The target was an XRE-family helix-turn-helix domain from a DNA-binding transcriptional regulator of Pseudoxanthomonas.

Target sequence: MVKVSDTLGKRLLQARSASGMTQGELAEAVGITQPSYSALERDISKSTSKIGSLARLLGVDAYWLETGEGAMRRSGLSEALTDYALPPETRRILHSLGKMTERKRKALLELISYSE

Starting antibody Fv, numbered sequentially along each chain: VH: EVQLQESGPSLVKPSQTLSLTCSVTGDSISYYANSWIRKFPGNKLEYMGYINLNGSTYYHPSLKSRISITRDTSKNQYYLQLNSVTTEDTATYYCASNGSGVWGAGTTVTVSS VL: DIVLTQSPATLSVTPGDSVSLSCRASQSVGDELHWYQQKSHESPRLLIKYANILESGIPSRFSGSGSGTDFTLSINSVETEDFGMYFCQQSQERPLTFGGGTKLEIK

Computed backbone of the complex, before any changes:
Amino acid sequence: MVKVSDTLGKRLLQARSASGMTQGELAEAVGITQPSYSALERDISKSTSKIGSLARLLGVDAYWLETGEGAMRRSGLSEALTDYALPPETRRILHSLGKMTERKRKALLELISYSE
Amino acid sequence: EVQLQESGPSLVKPSQTLSLTCSVTGDSISYYANSWIRKFPGNKLEYMGYINLNGSTYYHPSLKSRISITRDTSKNQYYLQLNSVTTEDTATYYCASNGSGVWGAGTTVTVSS
Amino acid sequence: DIVLTQSPATLSVTPGDSVSLSCRASQSVGDELHWYQQKSHESPRLLIKYANILESGIPSRFSGSGSGTDFTLSINSVETEDFGMYFCQQSQERPLTFGGGTKLEIK
Repeated sequence: MVKVSDTLGKRLLQARSASGMTQGELAEAVGITQPSYSALERDISKSTSKIGSLARLLGVDAYWLETGEGAMRRSGLSEALTDYALPPETRRILHSLGKMTERKRKALLELISYSE
Repeated sequence: EVQLQESGPSLVKPSQTLSLTCSVTGDSISYYANSWIRKFPGNKLEYMGYINLNGSTYYHPSLKSRISITRDTSKNQYYLQLNSVTTEDTATYYCASNGSGVWGAGTTVTVSS
Repeated sequence: DIVLTQSPATLSVTPGDSVSLSCRASQSVGDELHWYQQKSHESPRLLIKYANILESGIPSRFSGSGSGTDFTLSINSVETEDFGMYFCQQSQERPLTFGGGTKLEIK
């Protein structure tokens, strides 16, 4: 979420609530202690090296989770590309789609249709 | 905007299986854990269980031997099956998407001869 | 199981009064405490999530406070549309549980 009051902890809380996972389950899955994870949700800890793993487990966009920018969940275009396990650098490119010309976006959609 | 609607029988006989469907519109059920909650006469709420994003299920321990929650993502529906019902299972049954705060309208099920 | 005890069971007030509803957990739930409103013949509506975060579309006269085991839902200047049942719910650990509810009724 692109909002001044939004924090990593609040985005984690929102995503985990939707997922149905407990703090303990999520912490174990990414290899940290439950108190360490709880500190992230409470904004005591402001960052983590586990953003990618957390985003995958929670079913949300990693860039949104880390920064609050963009959509919480991938757009139709982003979802299709992610479904094919695109590299992290390619996902960063997708975030920049709003700045691309329409011609470039169309070329990317043709690439997605090829993989169907 | 997410909308949920319960459907199924309003009357079930004791010892039979209660089967309910939650039809979801406005978003994919794959984005949320999907829950069943019931409200007994007397306003007591029980969180029956839910199915996670990855298809894993979690059930209230008192129901674990009788309950099944499943889903069909292609129909954007998820289901409750409660076996061997008794009159104590008479309640209003709600489906809900976790985290979104959105519940269905509820369907009242009476278990009676 | 984490037991949530709500008090009072019934609260009779006049529109315009300010009220507080209590929810006490049998063990710490951190901030994993949520408040729902249910009016007659309606489904529950989420008011407050994670102890103190107001849900979008909920009037600002509602607020939540507390952490750990003691939680409060406050309604500043009750309006006639606020009468009904209020439930707390915890999501700290499974099974997820609800409190027994507080009935807010007109005096």

Every structure and binding outcome here came from prediction, and nothing was measured.

Round 1 changed VH Gly99 to Glu and VL Tyr50 to Pro, and the variant was expected to be a much weaker binder. No reliable complex emerged. VL Tyr50, in CDR-L2, had rested against target Leu13 and Ser17 and hydrogen-bonded to the serine, a double role that proline cannot fill. The glutamate also put a charge in CDR-H3 where glycine had just grazed target Ser17 and Ala18, so either mutation could have been responsible.

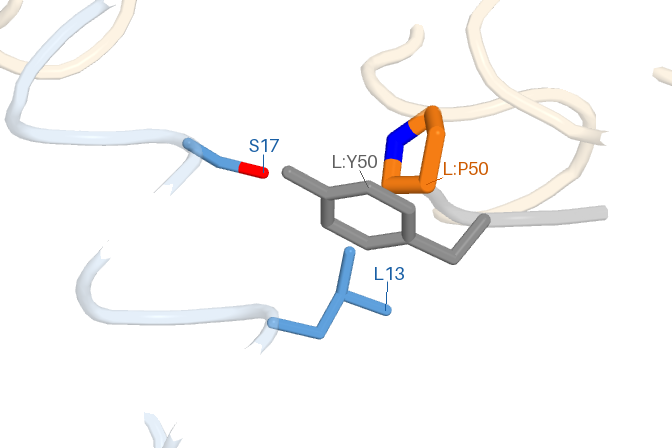
VL Tyr50 to Pro beside target Leu13 and Ser17, with the old side chain gray, the new one orange and target residues blue. Throughout, dashed lines are the polar contacts of just the one model drawn; the text counts only contacts that most of the models share.

In round 2, VH Tyr58 to Phe and VH Gly99 to Asn left predicted binding about the same. Both rings at position 58 only brushed target Glu25, and Asn99 stayed in marginal contact with target Ser17. Position 99 could apparently hold a small neutral side chain, but the parent sequence was kept.

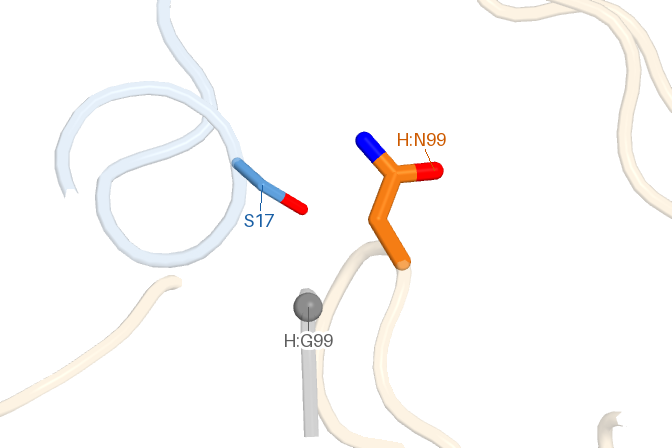
VH Gly99 to Asn near target Ser17, with the old binder laid onto the new pose.

Round 3 paired VH Tyr31 to Ser with VL Arg94 to Tyr, giving what was expected to be a far weaker binder. The model could not place it with confidence. In CDR-H1, Tyr31 had lain against target Arg73 and hydrogen-bonded to it through its backbone, while Arg94 in CDR-L3 had formed a salt bridge with target Glu25. Losing the ring, the positive charge or both probably undermined the interface.

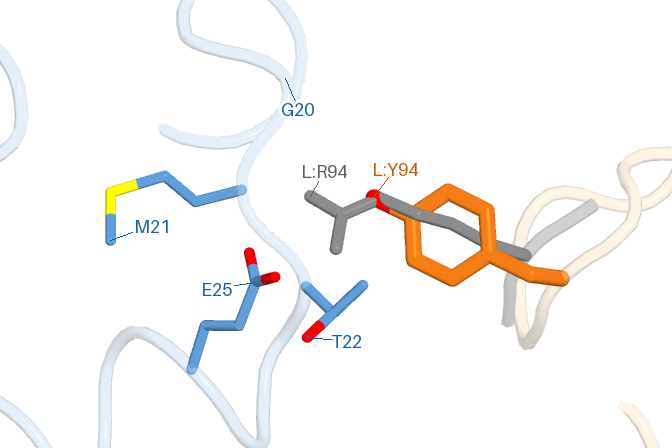
VL Arg94 to Tyr near target Gly20, Met21, Thr22 and Glu25, overlaid on the parent's pose.

VH Tyr31 to Gln and VH Asn98 to Val, in round 4, also produced a much weaker predicted binder with no dependable pose. Glutamine offers target Arg73 no aromatic face to lie against. Asn98 in CDR-H3 had only skimmed target Ser17, Ala18 and Gly20, which made the lost ring the likelier cause, though it was not tested alone.

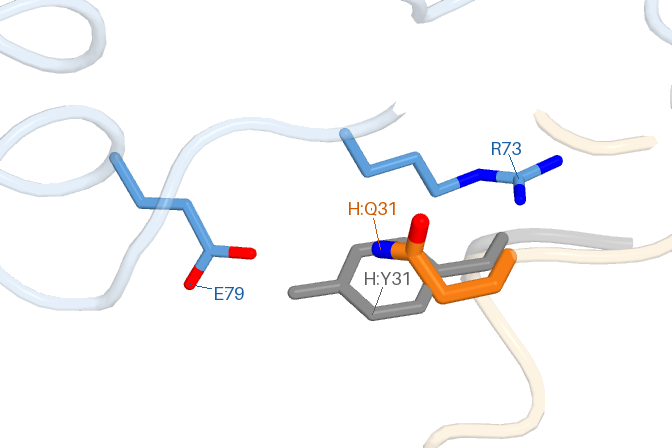
VH Tyr31 to Gln near target Arg73 and Glu79, overlaid on the parent's pose.

Round 5 introduced VH Tyr31 to His and VH Leu53 to Arg. This variant was expected to be a far weaker binder, and its docking was uncertain. Histidine preserved a ring at position 31, but arginine replaced a CDR-H2 leucine that had sat against target Ser19. A long, charged side chain may have fitted that spot poorly.

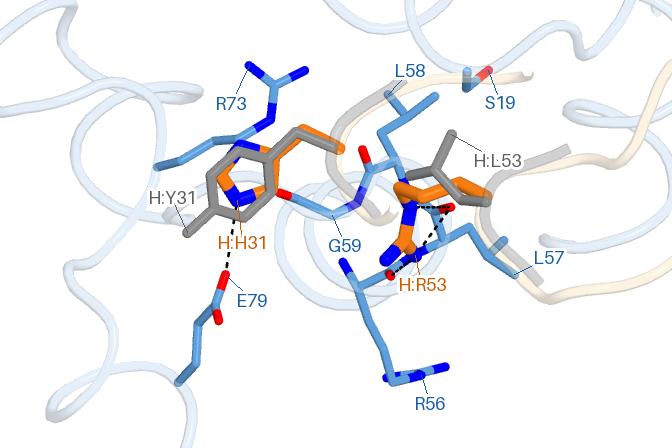
VH Leu53 to Arg and VH Tyr31 to His, with target Ser19, Arg56 to Gly59, and Arg73.

Round 6 combined VH Tyr31 to His with VL Ile53 to Met, and the result was expected to be a stronger binder. His31 kept both the packing and the backbone hydrogen bond with target Arg73, pointing to Arg53 as the trouble in round 5. In CDR-L2, Met53 reached target Leu13, where isoleucine had made no steady contact. That added hydrophobic packing plausibly helped, and both mutations entered the parent sequence.

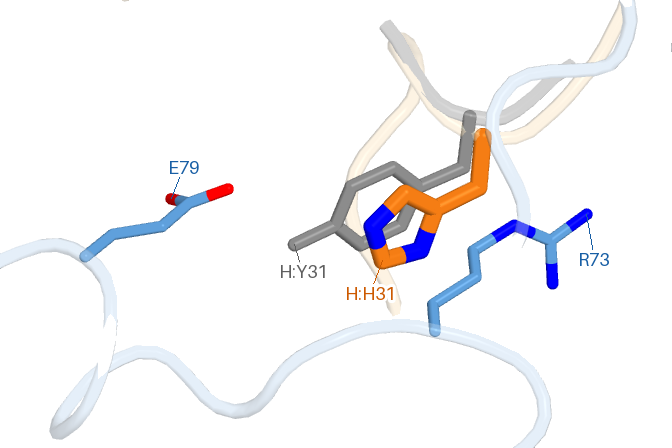
VH Tyr31 to His beside target Arg73 and Glu79.

With VH Tyr32 to Trp and VH Leu53 to Pro, round 7 yielded a much weaker predicted binder that lacked a trustworthy pose. Tyr32 had touched target Ala18 only lightly, and tryptophan may have been too bulky there. Proline removed the leucine against target Ser19 and could also have distorted CDR-H2.

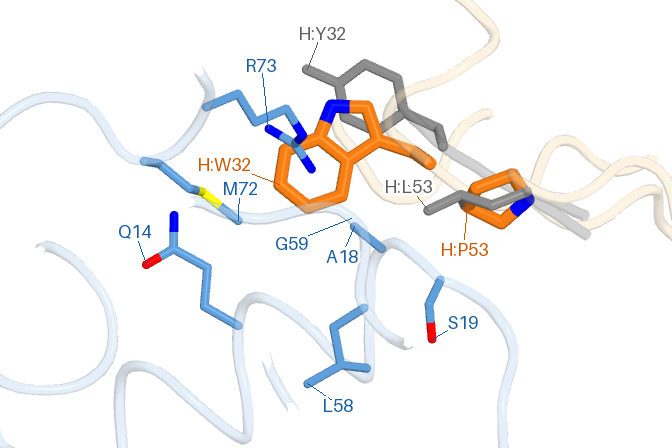
VH Tyr32 to Trp and VH Leu53 to Pro near target Ala18, Ser19 and Leu58, overlaid on the parent's pose.

Round 8 tried VH Leu53 to His and VL Gln92 to Glu, a pair expected to make a weaker binder. His53 actually extended its contacts, packing on target Ser19 and Leu58 and hydrogen-bonding to the Leu57 backbone. In CDR-L3, Glu92 brushed target Thr22 just as glutamine had, but nearby VL Arg94 lost a hydrogen bond to the target Gly20 backbone. That loss may have outweighed the gains.

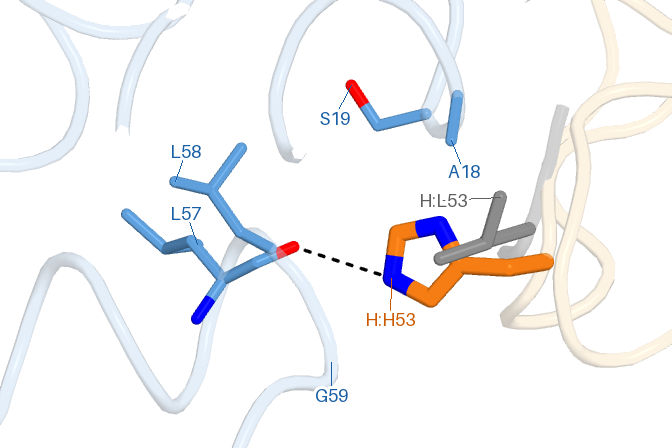
VH Leu53 to His among target Ser19, Leu57, Leu58 and Gly59.

In round 9, VH Asn54 to Phe and VL Glu93 to Ser gave a variant expected to be a far weaker binder. No convincing complex was found. Neither original residue had steadily touched the target, so the contacts did not explain the drop.

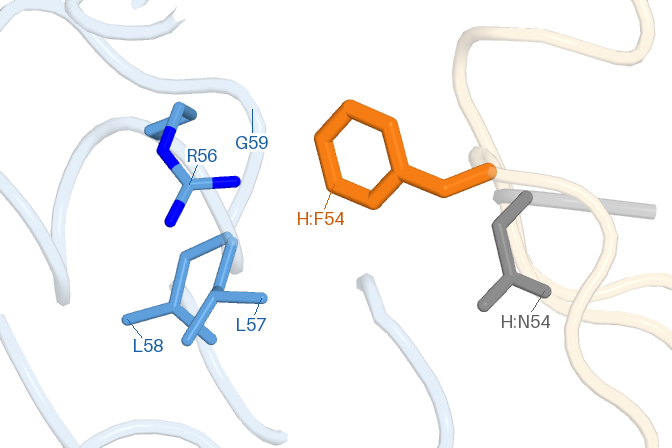
VH Asn54 to Phe near target Arg56, Leu57, Leu58 and Gly59.

Round 10 took VH Tyr32 to Asp and VH Tyr58 to Trp, and a much weaker binder was predicted, again without a settled pose. Aspartate placed a charge near the nonpolar target Ala18. Tyr58 in CDR-H2 had hydrogen-bonded to target Glu25 in this parent sequence, but phenylalanine had been tolerated earlier, so tryptophan's bulk was a likelier liability than the missing hydroxyl.

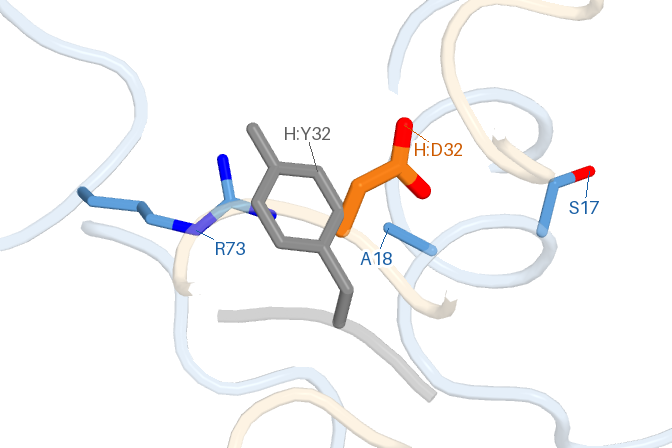
VH Tyr32 to Asp near target Ser17, Ala18 and Arg73.

Round 11 joined VH Leu53 to His with VL Arg94 to Lys, and this design was expected to be a stronger binder. His53 shifted from leucine's contact with target Ser19 onto Leu58 and Gly59. VH Ala33 and Asn52 gained packing on Ser19, with Asn52 also hydrogen-bonding to its backbone. Lys94 lacked arginine's bond to target Gly20, but kept the Glu25 salt bridge and packed along Thr22 and Glu25. Since His53 had also appeared in round 8, the benefit seemed to depend on the combination, and both mutations were carried forward.

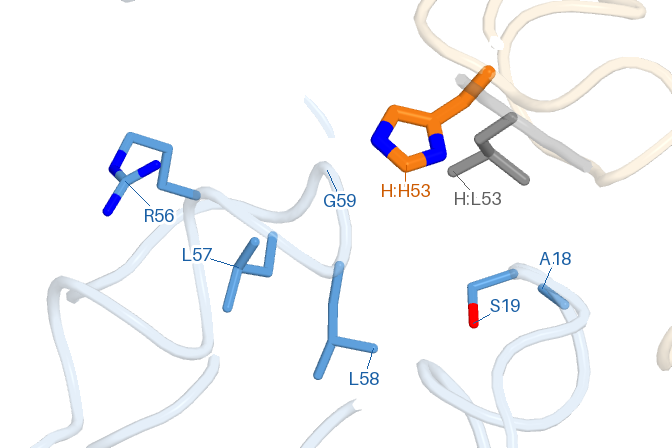
VH Leu53 to His beside target Ser19, Leu58 and Gly59.

VH Tyr32 to Phe and VH Asn52 to Ser made round 12 a weaker predicted binder. Phe32 settled more closely on target Ala18, but the shorter Ser52 gave up asparagine's hydrogen bond and most of its contact with target Ser19. VH His53 also left target Gly59, and VH Gly99 lost a backbone hydrogen bond with target Ser17. Together these changes suggested a looser fit for VH.

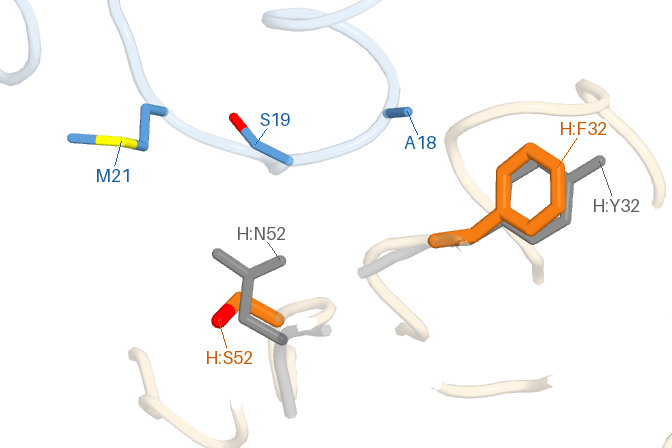
VH Asn52 to Ser and VH Tyr32 to Phe near target Ala18, Ser19 and Met21.

Round 13 changed VL Asp31 to Glu and VL Gln92 to Glu, with essentially no change in expected binding. Position 31, in CDR-L1, lost a faint contact with target Arg42, while Glu92 traded its brush with target Thr22 for a hydrogen bond to Gln34. Glu92 was therefore not always harmful, but the parent sequence stayed.

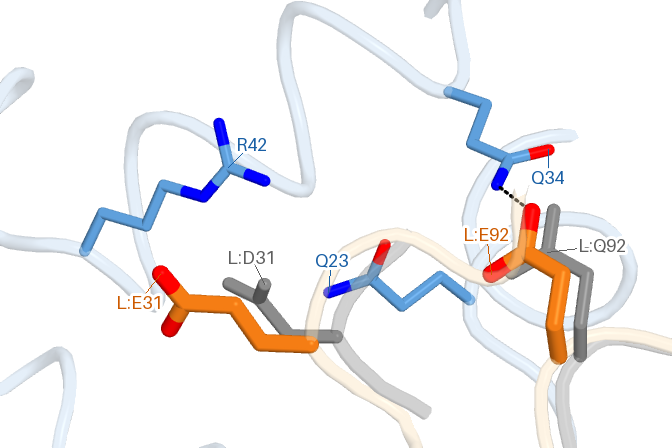
VL Gln92 to Glu and VL Asp31 to Glu near target Gln23, Gln34 and Arg42.

In round 14, VH Tyr50 to Ile came with VL Glu32 to Gly, and the variant was expected to be a much weaker binder. It could not be docked reliably. VH Tyr50, in CDR-H2, had covered target Gly20 and hydrogen-bonded to its backbone. Glu32, in CDR-L1, had formed a salt bridge with target Arg16, despite lying near the like-charged target Glu41. Either loss could have mattered.

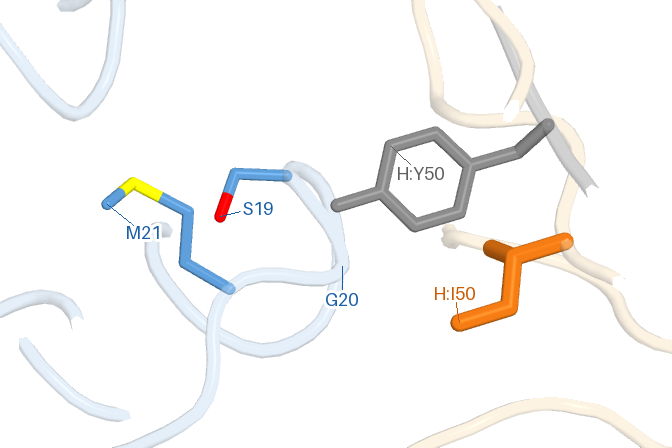
VH Tyr50 to Ile near target Ser19, Gly20 and Met21.

Round 15 brought together VH Asn54 to Phe and VL Leu96 to Phe, for a design expected to be a stronger binder. Neither old side chain had steadily reached the target, whereas Phe54 in CDR-H2 packed on target Leu57 and Phe96 in CDR-L3 on target Thr22. The larger rings apparently made up for lost contacts of VH Asn52 with target Ser19 and VH His53 with target Gly59. Phe54 had fared differently in round 9, with another partner and parent, so it could not be credited alone. Both mutations joined the parent sequence.

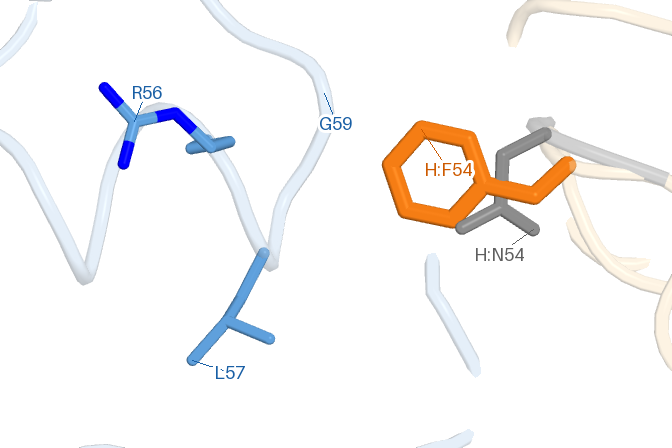
VH Asn54 to Phe beside target Arg56, Leu57 and Gly59.

Round 16 changed VH Tyr50 to Leu and VH Asn98 to Val, and the variant was expected to bind about as well as the parent sequence, which was retained. Leu50 lost the hydrogen bond to target Gly20 and scarcely reached it, Val98 loosened the packing on target Ala18, and VL Lys94 slipped off target Thr22. The contacts did not explain this tolerance. It did, however, cast more suspicion on the loss of VL Glu32 in round 14 and of the VH Tyr31 ring in round 4.

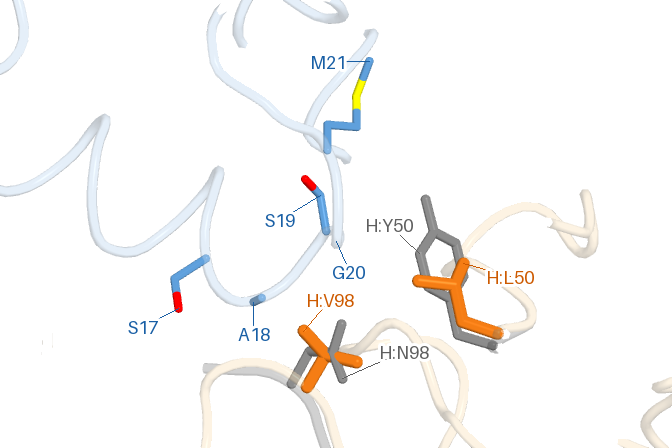
VH Asn98 to Val and VH Tyr50 to Leu along target Ser17 to Met21.

The best design was thus that of round 15, carrying VH His31, His53 and Phe54 with VL Met53, Lys94 and Phe96. It had a confidently modelled interface and was expected to be a much stronger binder than the starting antibody.

Final sequence: VH: EVQLQESGPSLVKPSQTLSLTCSVTGDSISHYANSWIRKFPGNKLEYMGYINHFGSTYYHPSLKSRISITRDTSKNQYYLQLNSVTTEDTATYYCASNGSGVWGAGTTVTVSS VL: DIVLTQSPATLSVTPGDSVSLSCRASQSVGDELHWYQQKSHESPRLLIKYANMLESGIPSRFSGSGSGTDFTLSINSVETEDFGMYFCQQSQEKPFTFGGGTKLEIK

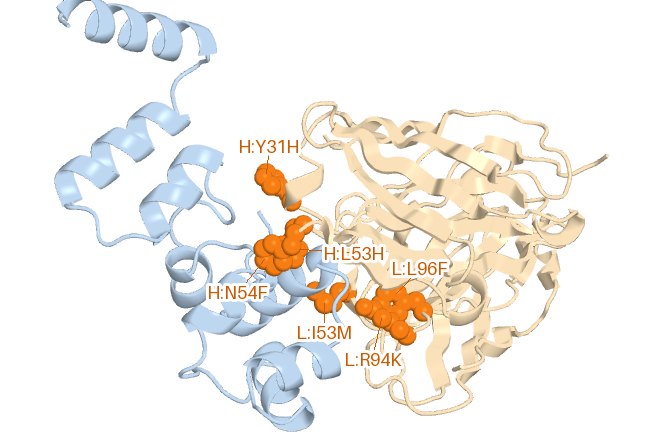
The whole final complex, with the target pale blue, the binder pale orange and side chains that differ from the start as orange spheres.

For this target, the predictions favored a binder that gripped the helix and loop from Leu13 to Glu25, with complementary charges on either side: an acid at VL 32 for target Arg16, and a base at VL 94 for target Glu25. They also favored a ring at VH 31 against target Arg73, tyrosine at VL 50 against target Leu13 and Ser17, and VH Ala33 bonded backbone to backbone with target Ala18. The predicted gains came with added packing, from VL Met53 on target Leu13, VL Phe96 on target Thr22, and VH His53 and Phe54 on target Leu58 and Leu57. VH 50 and 98 appeared more forgiving.

The predictions argued against removing those charges or the VH 31 ring, and against proline at VL 50, proline or arginine at VH 53, serine at VH 52, and tryptophan or aspartate at VH 32. Because every mutation was tested with a partner, these preferences remained inferences about combinations.